# Editing a minibinder against the sHSP domain of OV25-1

Target, the sHSP domain of *Onchocerca volvulus* small heat shock protein OV25-1: LNECNIGNTLGEVINEKDKFAVRADVSHFHPKELSVSVRDRELVIEGHHKERADSAGHGSIERHFIRKYVLPEEVQPDTIESHLSDKGVLTICANKTAVGTTASRNIPIRAS

Starting minibinder, 63 residues: RIRVRIRIRFRVRNRGRVRLRIRKIYVRMLPNGVIEWEIEFIIETDNDDDDEYEVDLEAELIQ

In silico complex, binder last:
């Protein structure tokens, strides 16, 4: 219902008996440059940012970030939600219960 | 012990100068069997021609 992280200020991954959550610092990316998806119990977080290398418009710099988590069987993929904070912290949470399997699903990023 | 094979296919259509820098790569097993891996890389180009390039990045967990 509320926050995905419970009493956790330093934890990157929360894996409790009924709850799963991860936090990622993605402050270098705008929300539209980020993608969260799940396929075959793999949670994938991607960031892709491109900018000009200098003010004269010569050259470019592209930053790519990919992080994957292999989810435990107890995680329900249909319950995965994604929230991005104003400070650039991406929180992804899900419920854990009986196994439900789907192929691939795009997970919308919500501003909070 | 966990191993991940990471394959990067980098293809440039215009032969401008393109550099690929890998900034971070790791694989770890977290408590309770969650496997986490990450790669971060930067691509820099030196000219303002419409350089086209493709980067195919595959990561495969090797048990």
């Amino acid at each position: 219902l509320n926050e995905c992280n419970i009493g956790n200020t330093l934890g990157e991954v929360i894996n409790e008996k009924d709850k799963f959550a991860v936090r990622a610092d993605v402050s270098h990316f705008h929300p539209k440059e980020l993608s969260v998806s799940v396929r075959d119990r793999e949670l994938v977080i991607e960031g892709h940012h491109k900018e000009r290398a200098d003010s004269a418009g010569h050259g470019s710099i592209e930053r790519h970030f990919i992080r994957k988590y292999v989810l435990p069987e107890e995680v329900q993929p249909d319950t995965i939600e994604s929230h991005l904070s104003d400070k650039g912290v991406l929180t992804i949470c899900a419920n854990k219960t009986a196994v439900g399997t789907t192929a691939s699903r795009n997970i919308p990023i919500r501003a909070s | 012990r966990i191993r991940v094979r990471i394959r990067i296919r980098f293809r440039v259509r215009n032969r401008g100068r393109v550099r690929l820098r890998i900034r971070k790569i790791y694989v770890r097993m977290l408590p309770n069997g969650v496997i986490e891996w990450e790669i971060e890389f930067i691509i820099e180009t030196d000219n303002d021609d419409d350089d086209e390039y493709e980067v195919d990045l595959e990561a495969e967990l090797i048990q």

The site centred on the target strand from S60 to V70. The binder's third strand paired with it through backbone hydrogen bonds at positions 35, 37, 39, 41, 43 and 45, while binder residues 30, 32 and 34 covered target V13, N15, F20 and P72.

All structures and outcomes here were computed predictions, with nothing measured in a lab. Each candidate was made from the incumbent, the best design so far, and its edits were kept only if it took over.

## 1. W37Y, I39L

Binder W37 lay against target K68, and I39 against target I66. The candidate underperformed in silico. It could not be placed reliably on the target, so no contacts explained the loss.

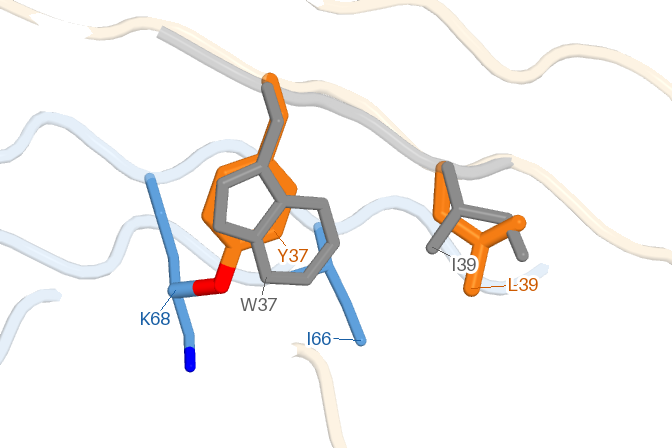
W37Y and I39L by target I66 and K68, with old side chains gray, new ones orange and target residues blue. These views use one predicted model apiece and draw its polar contacts as dashes; the text goes by what most predictions agree on, which may be fewer bonds.

## 2. E36Y, I43R

Binder E36 formed a salt bridge with target R67 and a hydrogen bond with target Y69; I43 paired with target E62. This was a far poorer predicted binder, with no dependable pose. Removing an acid and adding a base beside a strand rich in basic residues may have been costly.

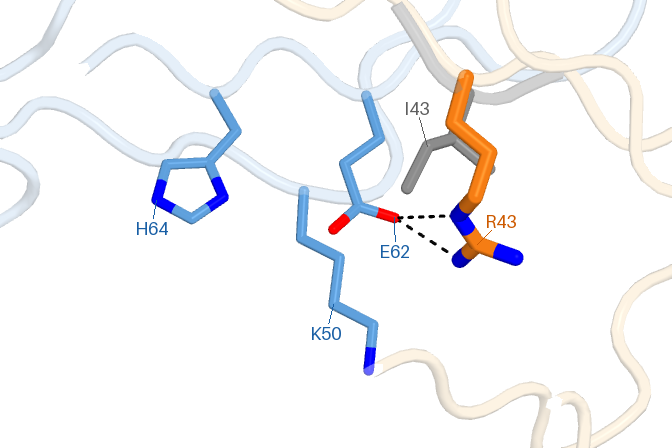
I43R by target K50, E62 and H64.

## 3. E38G, I39V

Binder E38 touched target F65 and formed a salt bridge with target R67; I39 rested on target I66. The prediction came out about level, and the incumbent stayed. V39 kept the backbone pairing, while G38 lost the bridge. A new hydrogen bond from binder Y26 to target R67 possibly compensated.

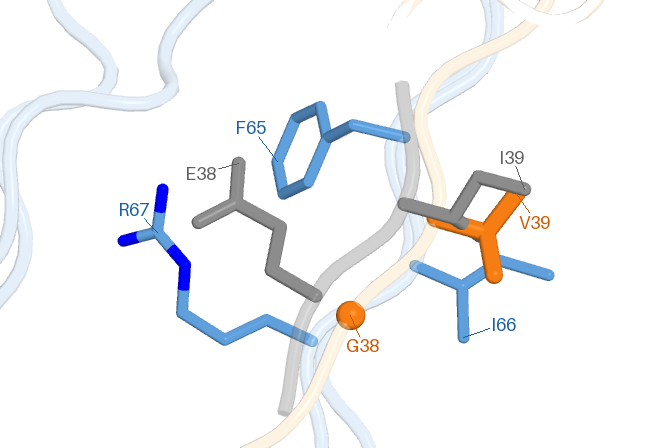
E38G and I39V by target F65, I66 and R67.

## 4. W37Y, F41Y

The old rings leaned on target K68 and H64, respectively. By the model, this candidate was less likely to bind. Its placement was uncertain, and neither edit could be singled out.

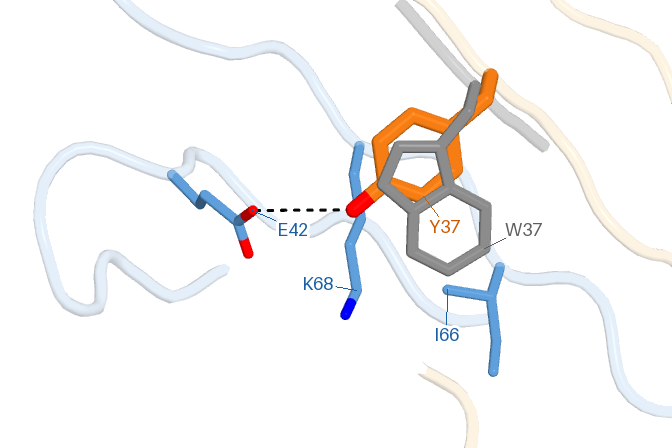
W37Y by target E42, I66 and K68.

## 5. L30Y, D46Y

Binder L30, in the second strand, touched target V13, and loop residue D46 grazed target G59. The candidate came out ahead in the prediction and became the incumbent. Y30 still met target V13, now joined by binder V34, while Y46 only brushed the target. Better burial of that valine may have helped.

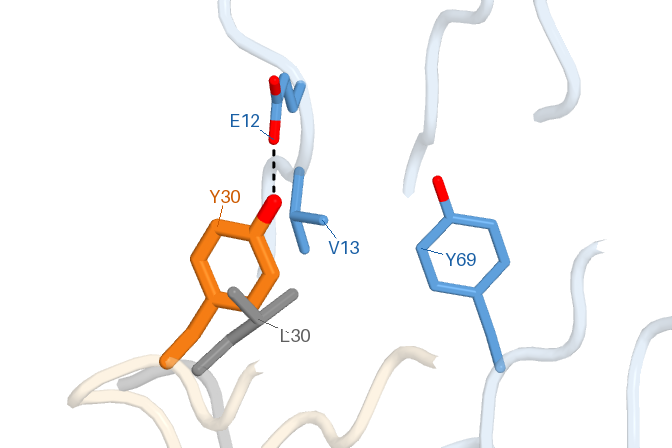
L30Y by target E12, V13 and Y69.

## 6. W37Y, I39L, T45S, A59V

Binder W37, I39 and T45 paired with target K68, I66 and S60; A59 had no steady partner. Predicted binding hardly moved, so the edits were dropped. All three pairings survived and Y37 reached target V70, suggesting a largely equivalent interface.

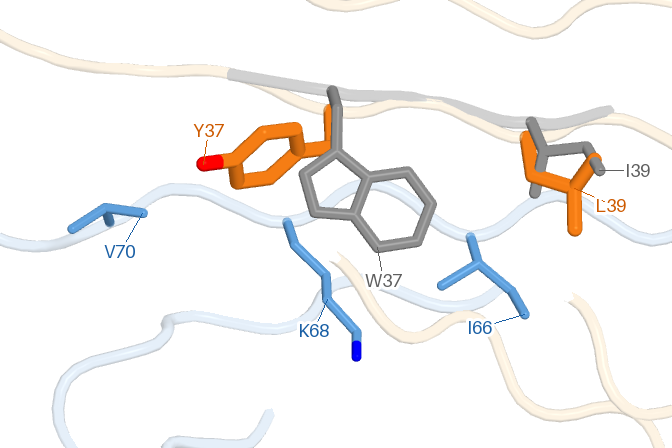
W37Y and I39L by target I66, K68 and V70.

## 7. E38I, F41T, Y46L, L61M

Binder E38 bridged to target R67 and F41 covered target H64, while Y46 and L61 made glancing contacts. The candidate fell far behind in the prediction and lacked a trustworthy pose. Losing a charge pair and an aromatic contact together was a plausible cause.

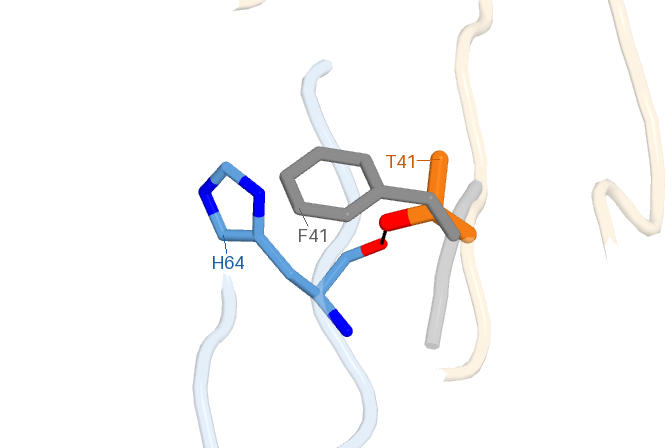
F41T by target H64.

## 8. I43F, T45L, D51L, Y53H

Binder I43 and T45 paired with target E62 and S60, Y53 hydrogen-bonded to that glutamate, and D51 had no regular contact. The result underperformed badly in silico. No clear pose emerged; bulkier residues at 43 and 45 might have disturbed the pairing.

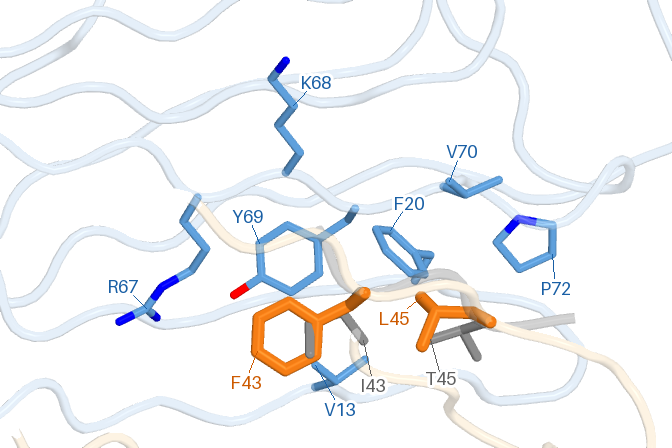
I43F and T45L, with the incumbent overlaid on the new pose, by target V13, F20, R67, K68, Y69, V70 and P72.

## 9. E36W, E40V, I43T, D51Y

Binder E36 engaged target R67 and Y69, E40 skimmed target H64 and F65, and I43 met target E62 and H64. D51 had no steady partner. The model found binding far less likely and left the placement unresolved. Removing three acids perhaps weakened attraction to the basic strand.

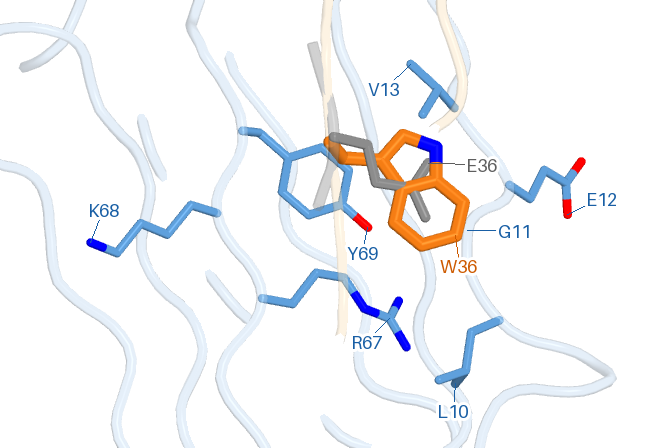
E36W by target L10, G11, E12, V13, R67, K68 and Y69.

## 10. P31A, W37Y

Binder loop residue P31 made no lasting contact, and W37 lay on target K68. The pair gave a poorer predicted binder. Y37 retained that contact and added target V70, while A31 stayed uninvolved, so the contacts did not explain the decline.

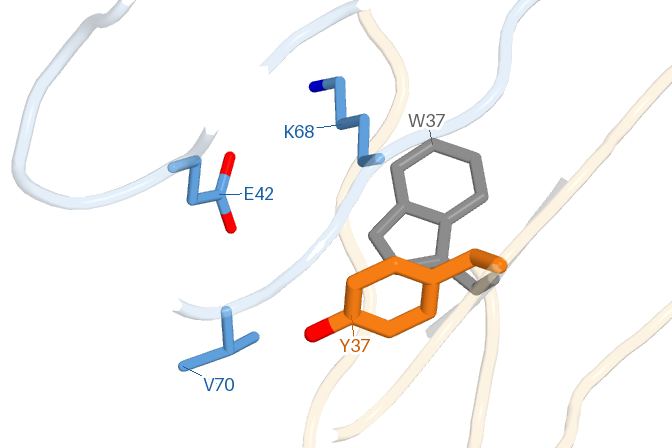
W37Y by target E42, K68 and V70.

## 11. F10I, N32P, T45S, D51Y

Binder N32 touched target N15 and T45 paired with target S60; F10 and D51 had no consistent contacts. This candidate outperformed the incumbent in silico and replaced it. P32 and S45 preserved the backbone bonds. On the binder's fourth strand, Y51 hydrogen-bonded to target E62, and Y53 gained bonds to target H48 and H64. That wider polar network may explain the gain, though no edit was isolated.

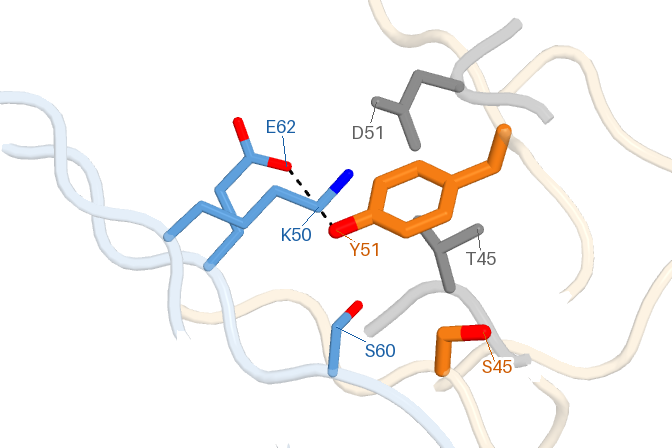
T45S and D51Y by target K50, S60 and E62.

## 12. Y30L, V34Y, I43Q, Y51S

Binder Y30 covered target V13, V34 sat among target N15, F20 and P72, and I43 and Y51 both bonded to target E62. The prediction put this candidate far behind, without a reliable pose. Tyrosine may have been too large at 34, and serine too short at 51.

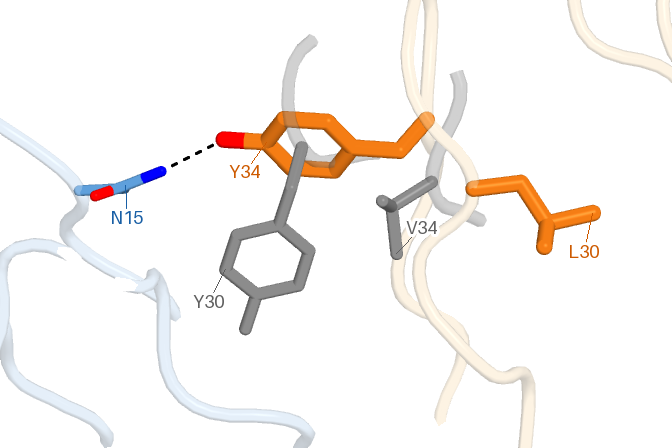
V34Y and Y30L by target N15, with the incumbent overlaid on the new pose.

## 13. W37Y, I39L

Binder W37 still rested on target K68, and I39 paired with target I66. The candidate was a far better predicted binder and became the incumbent. Both backbone pairings held, and Y37 gained a hydrogen bond to target E42, a good partner for a hydroxyl. Binder Y53 and V55 also settled against target H64 and I66.

The same edits had lost in candidate 1 and were part of a tie in candidate 6, so their value apparently depended on the surrounding sequence.

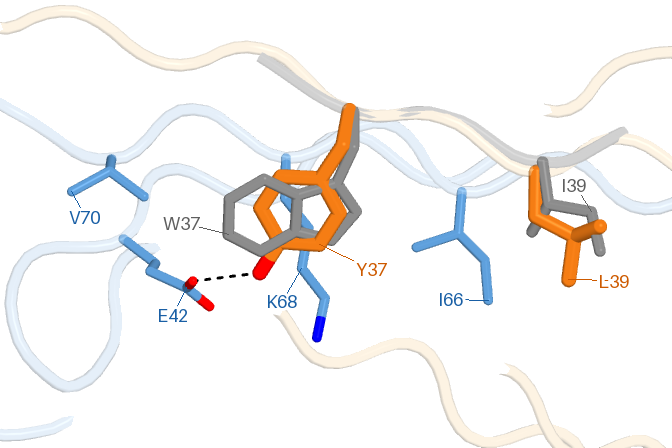
W37Y and I39L by target E42, I66, K68 and V70.

## 14. I42R, I43Y

Binder I42 lay along target R63, and I43 paired with target E62. Binding became much less likely, by the model, and the pose was uncertain. R42 may have repelled target R63, although every candidate that replaced I43 had fared similarly.

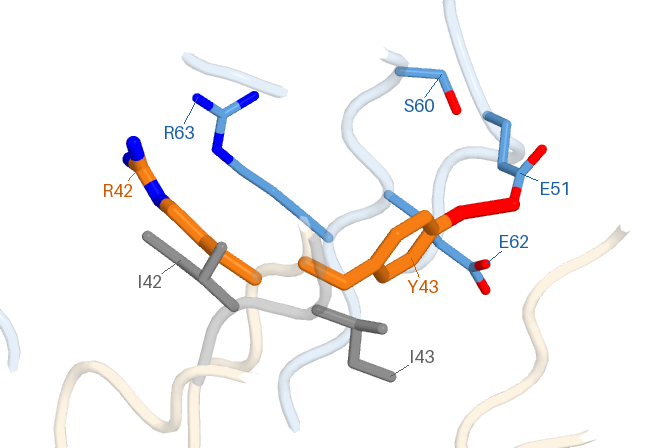
I42R and I43Y by target E51, S60, E62 and R63, with the incumbent overlaid on the new pose.

## 15. G33Y, I35N

Binder G33 grazed target V70, L71 and P72, while I35 paired with and covered that valine. In silico, the candidate underperformed heavily and found no settled position. The loop may have needed glycine's flexibility, or the valine a nonpolar neighbour.

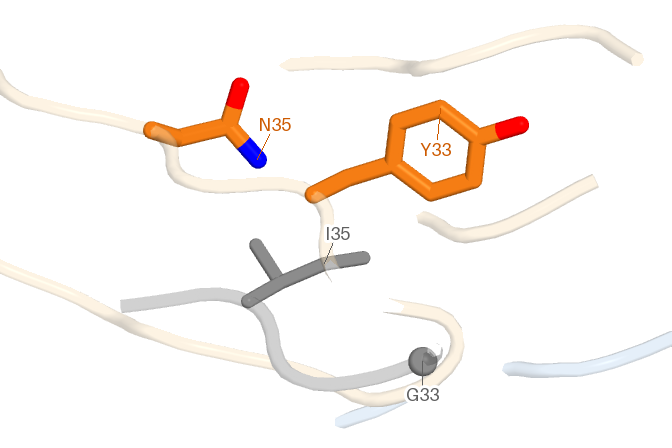
G33Y and I35N, with the incumbent overlaid on the new pose.

## 16. E40D, F41Y

Binder E40 touched target F65, and F41 target H64. The candidate came out far behind in the prediction. Both contacts persisted, and Y41 added a hydrogen bond to the histidine. However, binder V34, Y53 and V55 lost contacts with target V13, H48 and I66, respectively, hinting that conservative edits had shifted the wider fit.

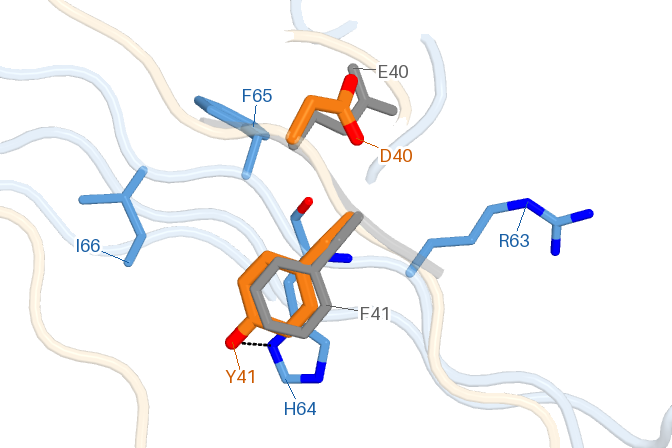
E40D and F41Y by target R63, H64, F65 and I66.

## 17. Y30V, F41S

Binder Y30 and F41 covered target V13 and H64. A much poorer predicted binder resulted. V30 kept its contact, but S41 retained only backbone pairing, and binder E36 lost its bridge to target R67. The missing ring at 41 probably contributed.

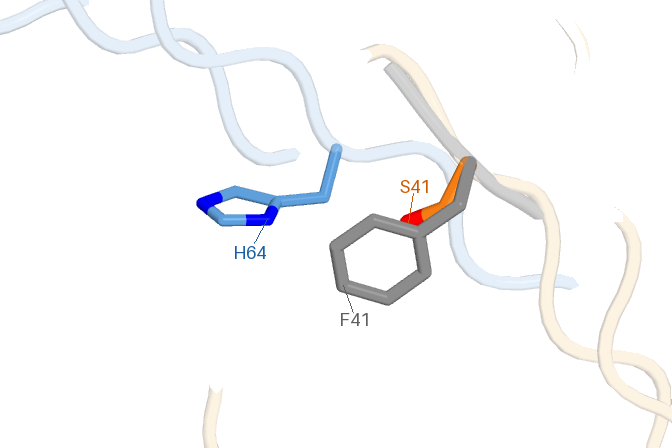
F41S by target H64.

## 18. V12P, V18I, Y30L, E38G

Binder V12 and V18 had no steady contacts, Y30 touched target V13, and E38 bridged to target R67. The candidate underperformed in silico. L30 still reached the valine, but the salt bridges from both 36 and 38 disappeared. Since candidate 3 had tolerated E38G, the double loss or a proline within the first strand may have mattered.

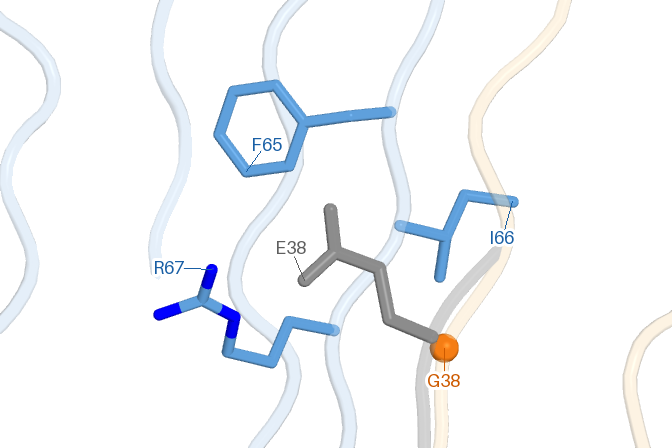
E38G by target F65, I66 and R67.

## Final design

Candidate 13 was the overall best, a far better predicted binder than the start. It carried F10I, L30Y, N32P, W37Y, I39L, T45S, D46Y and D51Y.

Final sequence: RIRVRIRIRIRVRNRGRVRLRIRKIYVRMYPPGVIEYELEFIIESYNDDDYEYEVDLEAELIQ

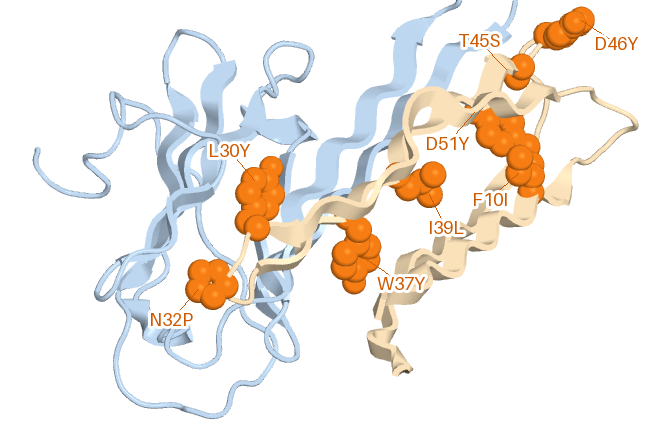
The final complex, with the target pale blue, the binder pale orange and side chains changed from the start as orange spheres.

## What the target wanted

The predictions favored a binder strand paired along target S60 to V70, with nonpolar I35, L39 and I43, phenylalanine at 41 against target H64, and a small hydroxyl residue at 45. Glutamates at 36 and 38 matched target R67, although 38 was once dispensable. Tyrosine at 37 was part of a gain only when it hydrogen-bonded to target E42.

Around that pairing, they favored Y30 and compact V34 over the target's V13 patch, tyrosines at 51 and 53 bonding into the target's H48, E62 and H64 cluster, and aliphatic V55 and L57 on target I66.

The changes to avoid, all inferred from combined edits, were losing both salt bridges to target R67, placing arginine beside target R63, adding bulk at binder 33 or 34, making 35 polar, and replacing binder F41 or I43.